Client: My target is an SCP2 domain-containing protein from Candidatus Marsarchaeota group 2: MAVFPSPEWLDNYVEALNSDPEFSRSTKGWVWVILFIVEEDGSKHSPGFLIEIADGVCRGHKYYVDAGSVNSPYRIWGPRQAWLDLIQGRIDPTKALGQGRIHVSANQATLGRFVETAKTLLSCLAAVQSDT

My starting binder is a nanobody: QVQLQESGGGLVQPGGSLRLSCAASGFTFSDHIMYWVRQAPEKGLEWVSVITAQSGTAYYADSVKGRFTVSRDNAKNTLYLQMNSLKPEDAAQYYCAKGEIYGSHIEDLVRGQGTQVTVSS

Backbone model:
């Protein structure tokens, strides 16, 4: 069990993604470089992590103490409490996105597909044993 | 305007090697993820490899992992693909491709004209 968010937690999340057949299916044929941002209340620096997906597999990842310094047009972000609610199964990804608790950013041409990919990524959060 | 020019294809025997090159211009090469993709007769477009921007981290399709090596020289705006232990199923038109800075679907990439790789005994 690893502290959310942390490098060890990220290792476990990537293992969960790569074990999920839905993740493999939904990302087949894509290369995604996606930045997750965990917004800290009252802080100018929010931790986050980048994942690199190629053709159905998460092939690389990196943890950032300050995700705000990382440029990516493909982002999934929201306040820490929203992430904890997803991890603990108190809200599902569709509701989190629809209620504006979690936000996505992508270029206009890929936004619809990115939203579906984001739902798949968010659904795997509850599979990771997390110390919150 | 984006320009990508592949070269280095040819005819090789199974087990042989080729090195492909791709000269890039019209964009800030060092800022972009670069791709090799291929298309064989009777098949769709297939992802072969990707190399991330600044650090040059590389990822490969399972079918070529361990045999192919992608690299980039940002000072020369050039992408390379070293292909070793070539098999008949590697025969294809190989394309150097540019996506968005942080990712794209394989079918949306900006590609060059390609270079033909033929593997036959």
């Amino acid at each position: 069990m690893a502290v959310f968010p942390s490098p060890e937690w990220l290792d476990n999340y990537v293992e969960a993604l790569n074990s999920d057949p839905e993740f493999s299916r939904s990302t087949k044929g894509w290369v995604w470089v996606i930045l997750f941002i965990v917004e800290e209340d009252g802080s100018k620096h929010s931790p986050g992590f980048l994942i690199e997906i190629a053709d159905g597999v998460c092939r690389g990842h990196k943890y950032y103490v300050d995700a705000g310094s990382v440029n990516s047009p493909y982002r999934i972000w929201g306040p820490r409490q929203a992430w904890l609610d997803l991890i603990q199964g108190r809200i599902d990804p569709t509701k989190a996105l629809g209620q504006g608790r979690i936000h996505v950013s992508a270029n206009q041409a890929t936004l619809g597909r990115f939203v579906e990919t984001a739902k798949t990524l968010l659904s795997c959060l509850a599979a990771v044993q997390s110390d919150t | 305007q984006v320009q990508l020019q592949e070269s280095g294809g040819g005819l090789v025997q199974p087990g042989g090697s080729l090195r492909l090159s791709c000269a890039a211009s019209g964009f800030t090469f060092s800022d972009h993820i670069m791709y090799w993709v291929r298309q064989a007769p009777e098949k769709g477009l297939e992802w072969v490899s990707v190399i991330t921007a600044q650090s040059g981290t590389a990822y490969y399709a399972d079918s070529v992992k361990g045999r192919f090596t992608v690299s980039r020289d940002n000072a020369k705006n050039t992408l390379y693909l070293q292909m070793n232990s070539l098999k008949p199923e590697d025969a294809a038109q190989y394309y150097c491709a540019k996506g968005e800075i942080y990712g794209s679907h394989i079918e949306d990439l900006v590609r060059g004209q390609g270079t033909q790789v033929t593997v036959s005994s």

Where does it sit?

Consultant: Its CDR3 pairs backbone to backbone with target G29, V31 and V33, while CDR2 and the framework lie against target E52, A54, D55 and R59. Numbering is sequential along each chain, with no antibody scheme. All structures and effects here are a model's predictions, plausible but untested.

Client: Could you tell me whether Y102K, in CDR3, tends to improve or spoil binding?

Consultant: It is predicted to spoil it badly. Binder Y102 makes a backbone hydrogen bond with target V33 and rests against V33, S72, P73 and Y74. With lysine, the binder cannot be placed reliably. A flexible, charged chain is probably a poor replacement for a ring on this patch.

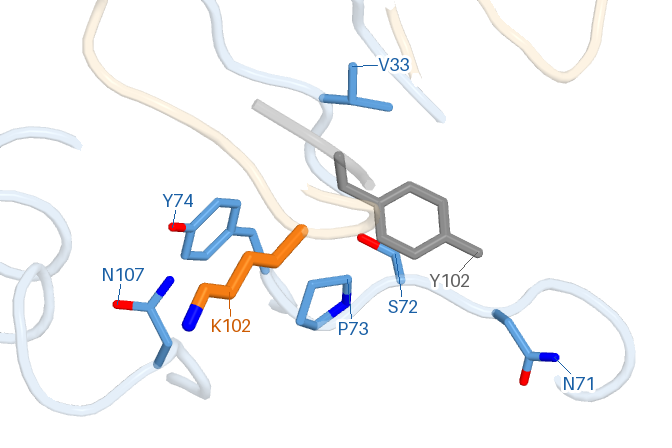
Y102K overlaid on the parent's pose, with the old side chain gray, the new one orange, and target V33, N71, S72, P73, Y74 and N107 blue. Here and below, any dashes link polar atoms that lie close in one sampled model; a bond that most other predictions lack is treated as absent in the text.

Client: Would the Y59F design outcompete the parent, meaning the best design so far?

Consultant: No, it is expected to lose. In CDR2, Y59 hydrogen-bonds to target E52 and lies against R59 and G60. Phenylalanine lacks the hydroxyl for that bond, which may be the cause, though there is no dependable pose to inspect.

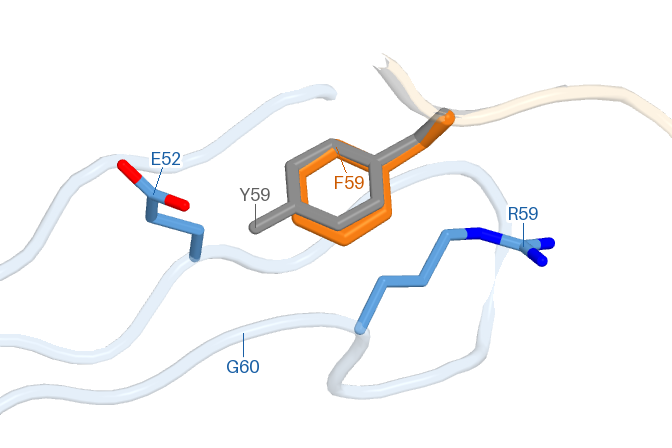
Y59F overlaid on the parent's pose, beside target E52, R59 and G60.

Client: Any binding penalty from I101A?

Consultant: None; it's a predicted bonus, and this design becomes the parent. Neither residue at this CDR3 position keeps in touch with the target, so contacts don't explain the gain.

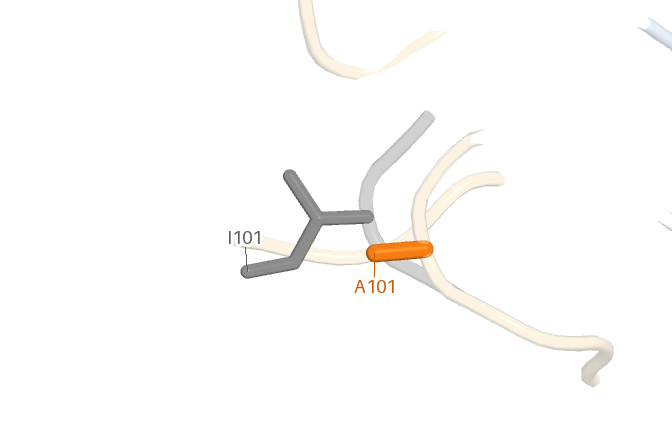
I101A, with no target residue near enough to show.

Client: Does S55N impair binding?

Consultant: No, it improves modelled binding and is kept. Neither serine nor asparagine makes a lasting contact from this CDR2 position, and binder Y102 loses a hydrogen bond to the target's N71 backbone. The reason for the improvement is unclear.

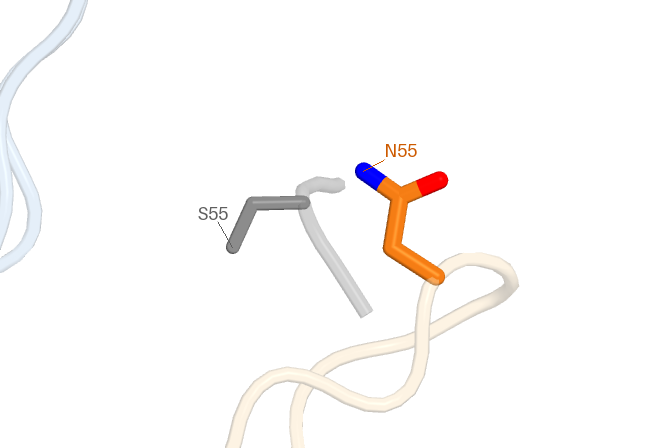
S55N, with the parent overlaid on the new pose and no target residue close enough to draw.

Client: Does Y102F reduce binding?

Consultant: Yes, the prediction is that it does, so tyrosine stays. The ring still meets target V33, P73 and Y74, and the backbone bond survives, but contact with S72 goes. Binder E100 also loses its hydrogen bonds to target Y74 and N107. In this parent, the cost may come from disturbing those neighbouring contacts.

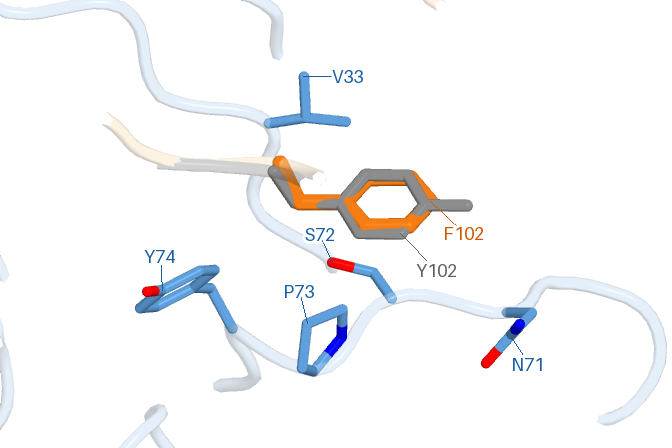
Y102F among target V33, N71, S72, P73 and Y74.

Client: If we introduce E100D, should we expect the binder to improve?

Consultant: No, expect a decline. E100 reaches from CDR3 to hydrogen-bond with target Y74 and N107, whereas aspartate only grazes N107. Binder Y102 also loses its backbone bond to target V33 and its contact with S72. The charge is unchanged, so being one carbon shorter is the likely problem.

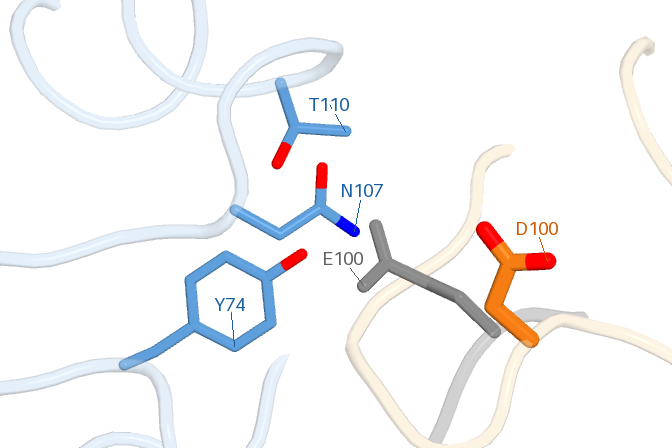
E100D near target Y74, N107 and T110.

Client: Could you tell me whether T52L tends to help or harm binding?

Consultant: It is predicted to help, and it carries forward. In CDR2, threonine hardly reaches target E52, while leucine settles against it, perhaps covering the nonpolar stem of the glutamate. The gain comes even though binder Y59 loses contact with target G60, and binder K65 nears the similarly charged target R59.

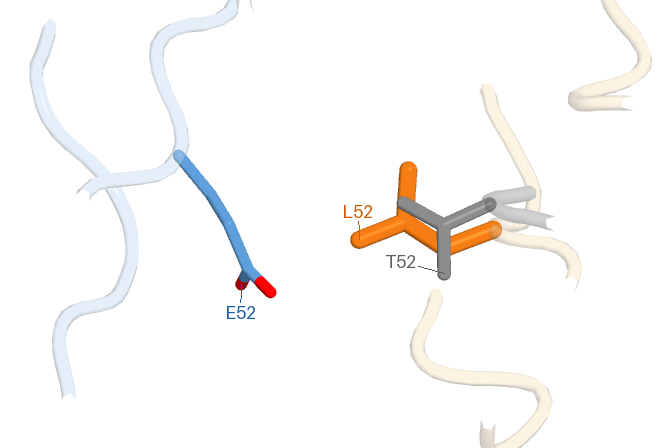
T52L beside target E52.

Client: Would the I33N design outcompete the parent?

Consultant: Yes, it is expected to, and it takes over as parent. In CDR1, isoleucine brushes target V31 and V33, and asparagine brushes only V31. The benefit may be indirect, because two hydrogen bonds appear elsewhere: binder N55 to target E52, and binder H105 to the backbone of target K28.

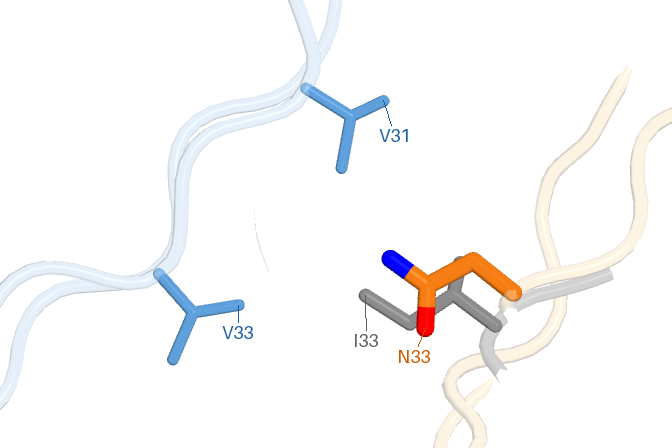
I33N near target V31 and V33.

Client: Any binding penalty from A101S?

Consultant: None predicted, and no bonus either, so alanine stays. Serine likewise makes no consistent target contact. Since alanine beats isoleucine and serine matches alanine, this spot in CDR3 may simply suit a small residue.

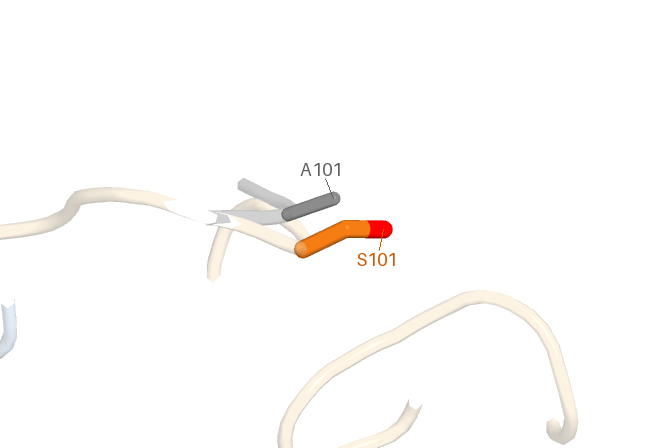
A101S, with no target residue within drawing range.

Client: Does I106L impair binding?

Consultant: No, modelled binding is left intact, and the parent stands. Both CDR3 residues touch target G29 and bond to it through the backbone, which either isomer can do. Leucine adds contact with target D55, but binder V50, H105 and D108 lose their respective links to target V31, K28 and R113. These changes may cancel out.

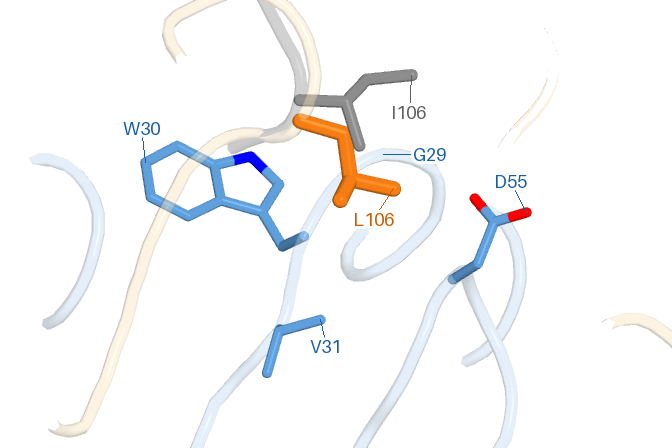
I106L with target G29, W30, V31 and D55.

Client: Do Q54W and Y102F together reduce binding?

Consultant: No, they increase predicted binding, and both are kept. In CDR2, Q54 only skims target V33, L50 and E52. Tryptophan presses against V33 and L50 and hydrogen-bonds to E52, a fitting role for a broad ring with an NH donor. Binder F102 retains the backbone bond and most of the packing, but gives up the contact and hydrogen bond that this parent's tyrosine makes with target N71. Since Y102F alone hurts an earlier parent, tryptophan may supply the gain, but no design tests it separately.

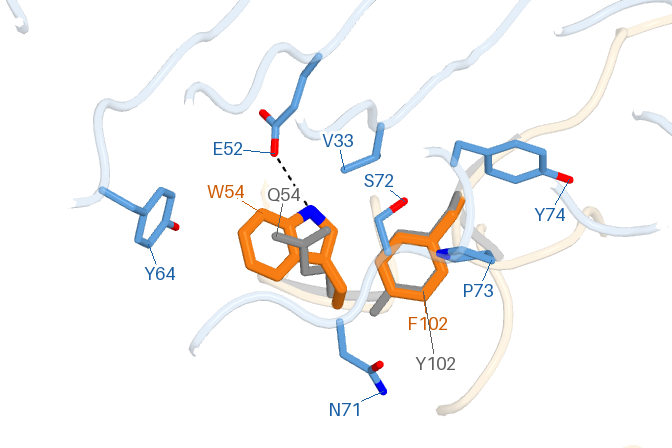
Q54W and Y102F with target V33, E52, Y64 and N71 through Y74.

Client: If we introduce G103W and H105M, should we expect improvement?

Consultant: No, expect no meaningful change, and neither is kept. In CDR3, tryptophan replaces glycine's glancing contacts with packing against target W30, W32, Y74 and T110. Methionine still meets target W30, but lacks histidine's contact with G29 and its bond to the K28 backbone. Packing shifts elsewhere, and binder D108 loses its salt bridge to target R113. Gains may offset losses, though the two substitutions can't be judged individually.

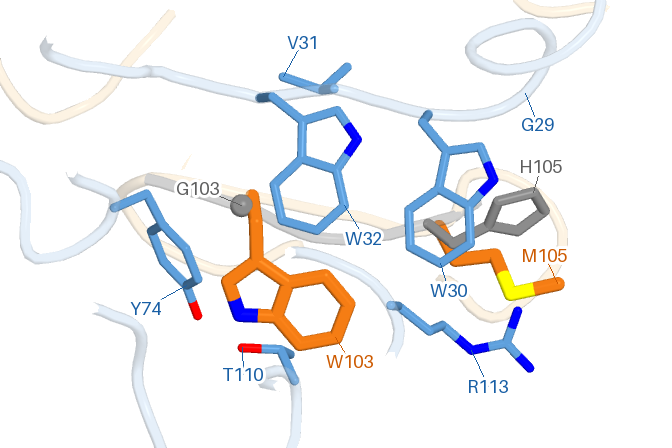
G103W and H105M with target G29 through W32, Y74, T110 and R113.

Client: Could you tell me whether V50R tends to improve or spoil binding?

Consultant: It spoils predicted binding severely. V50, in CDR2, makes a hydrophobic contact with target V31, and the arginine design finds no convincing pose. A long, charged side chain probably has neither room nor a partner there.

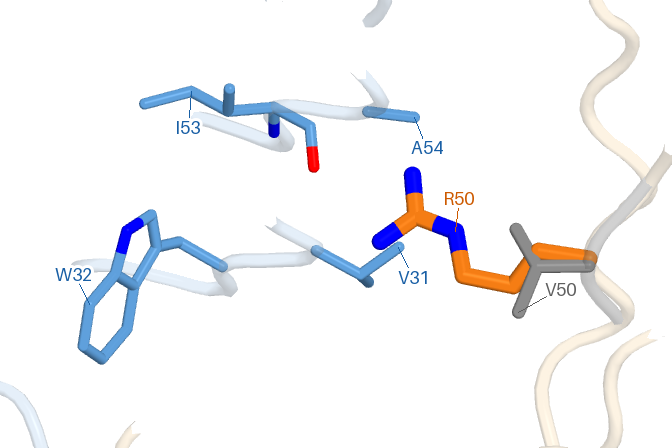
V50R overlaid on the parent's pose, near target V31, W32, I53 and A54.

Client: Would the D108N design outcompete the parent?

Consultant: Plausibly not; they look evenly matched in the model, so aspartate stays. The neutral amide gives up the salt bridge from CDR3 to target R113 and forms no stable replacement, which suggests that the bridge contributes little.

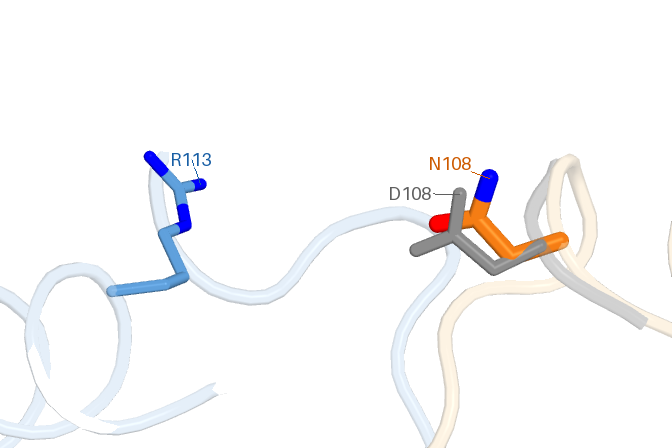
D108N beside target R113.

Client: Any binding penalty from D108E?

Consultant: Yes, a large predicted penalty. Glutamate keeps the charge that pairs with target R113, yet no trustworthy pose emerges. Since asparagine is tolerated, losing the bridge can hardly explain it. The extra length may instead upset the shape of CDR3.

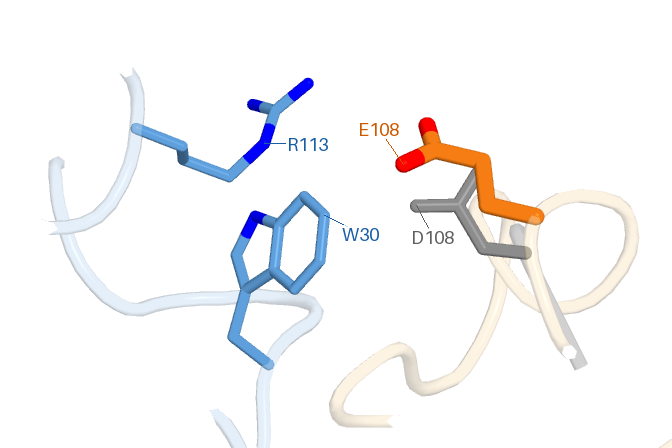
D108E overlaid near target W30 and R113.

Client: Which design comes out best?

Consultant: The one carrying I33N, T52L, Q54W, S55N, I101A and Y102F. It is predicted to bind far better than the start, with a confidently modelled interface: QVQLQESGGGLVQPGGSLRLSCAASGFTFSDHNMYWVRQAPEKGLEWVSVILAWNGTAYYADSVKGRFTVSRDNAKNTLYLQMNSLKPEDAAQYYCAKGEAFGSHIEDLVRGQGTQVTVSS

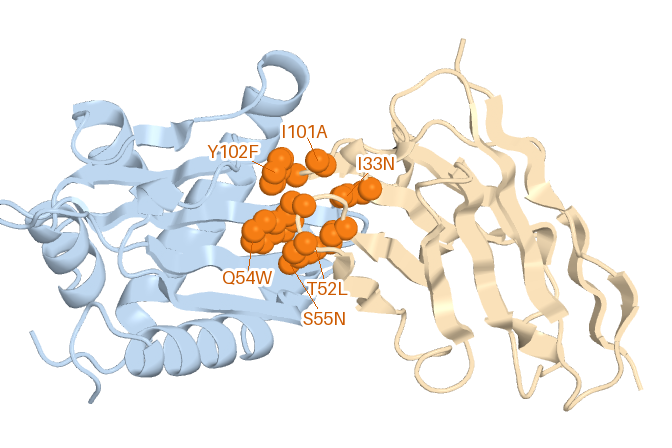
The final complex, with the target pale blue, the binder pale orange and side chains that differ from the start as orange spheres.

Client: So what does this target want from a binder?

Consultant: The predictions favor a CDR3 whose positions 102, 104 and 106 bond to the backbone of target V33, V31 and G29. They prefer an aromatic ring at binder 102, glutamate's reach at 100 and a small residue at 101. Around target E52, they favor binder L52 for packing and W54, N55 and Y59 for hydrogen bonds, with W54 also covering target V33 and L50. Binder Y35 and V50 cover target V31, with asparagine preferred to isoleucine at nearby binder 33, while framework W47, Y60 and D62 engage target R59.

They argue against lysine at binder 102, arginine at 50, removing the hydroxyl at 59, shortening the acid at 100 and lengthening the acid at 108, where size seems to matter more than charge.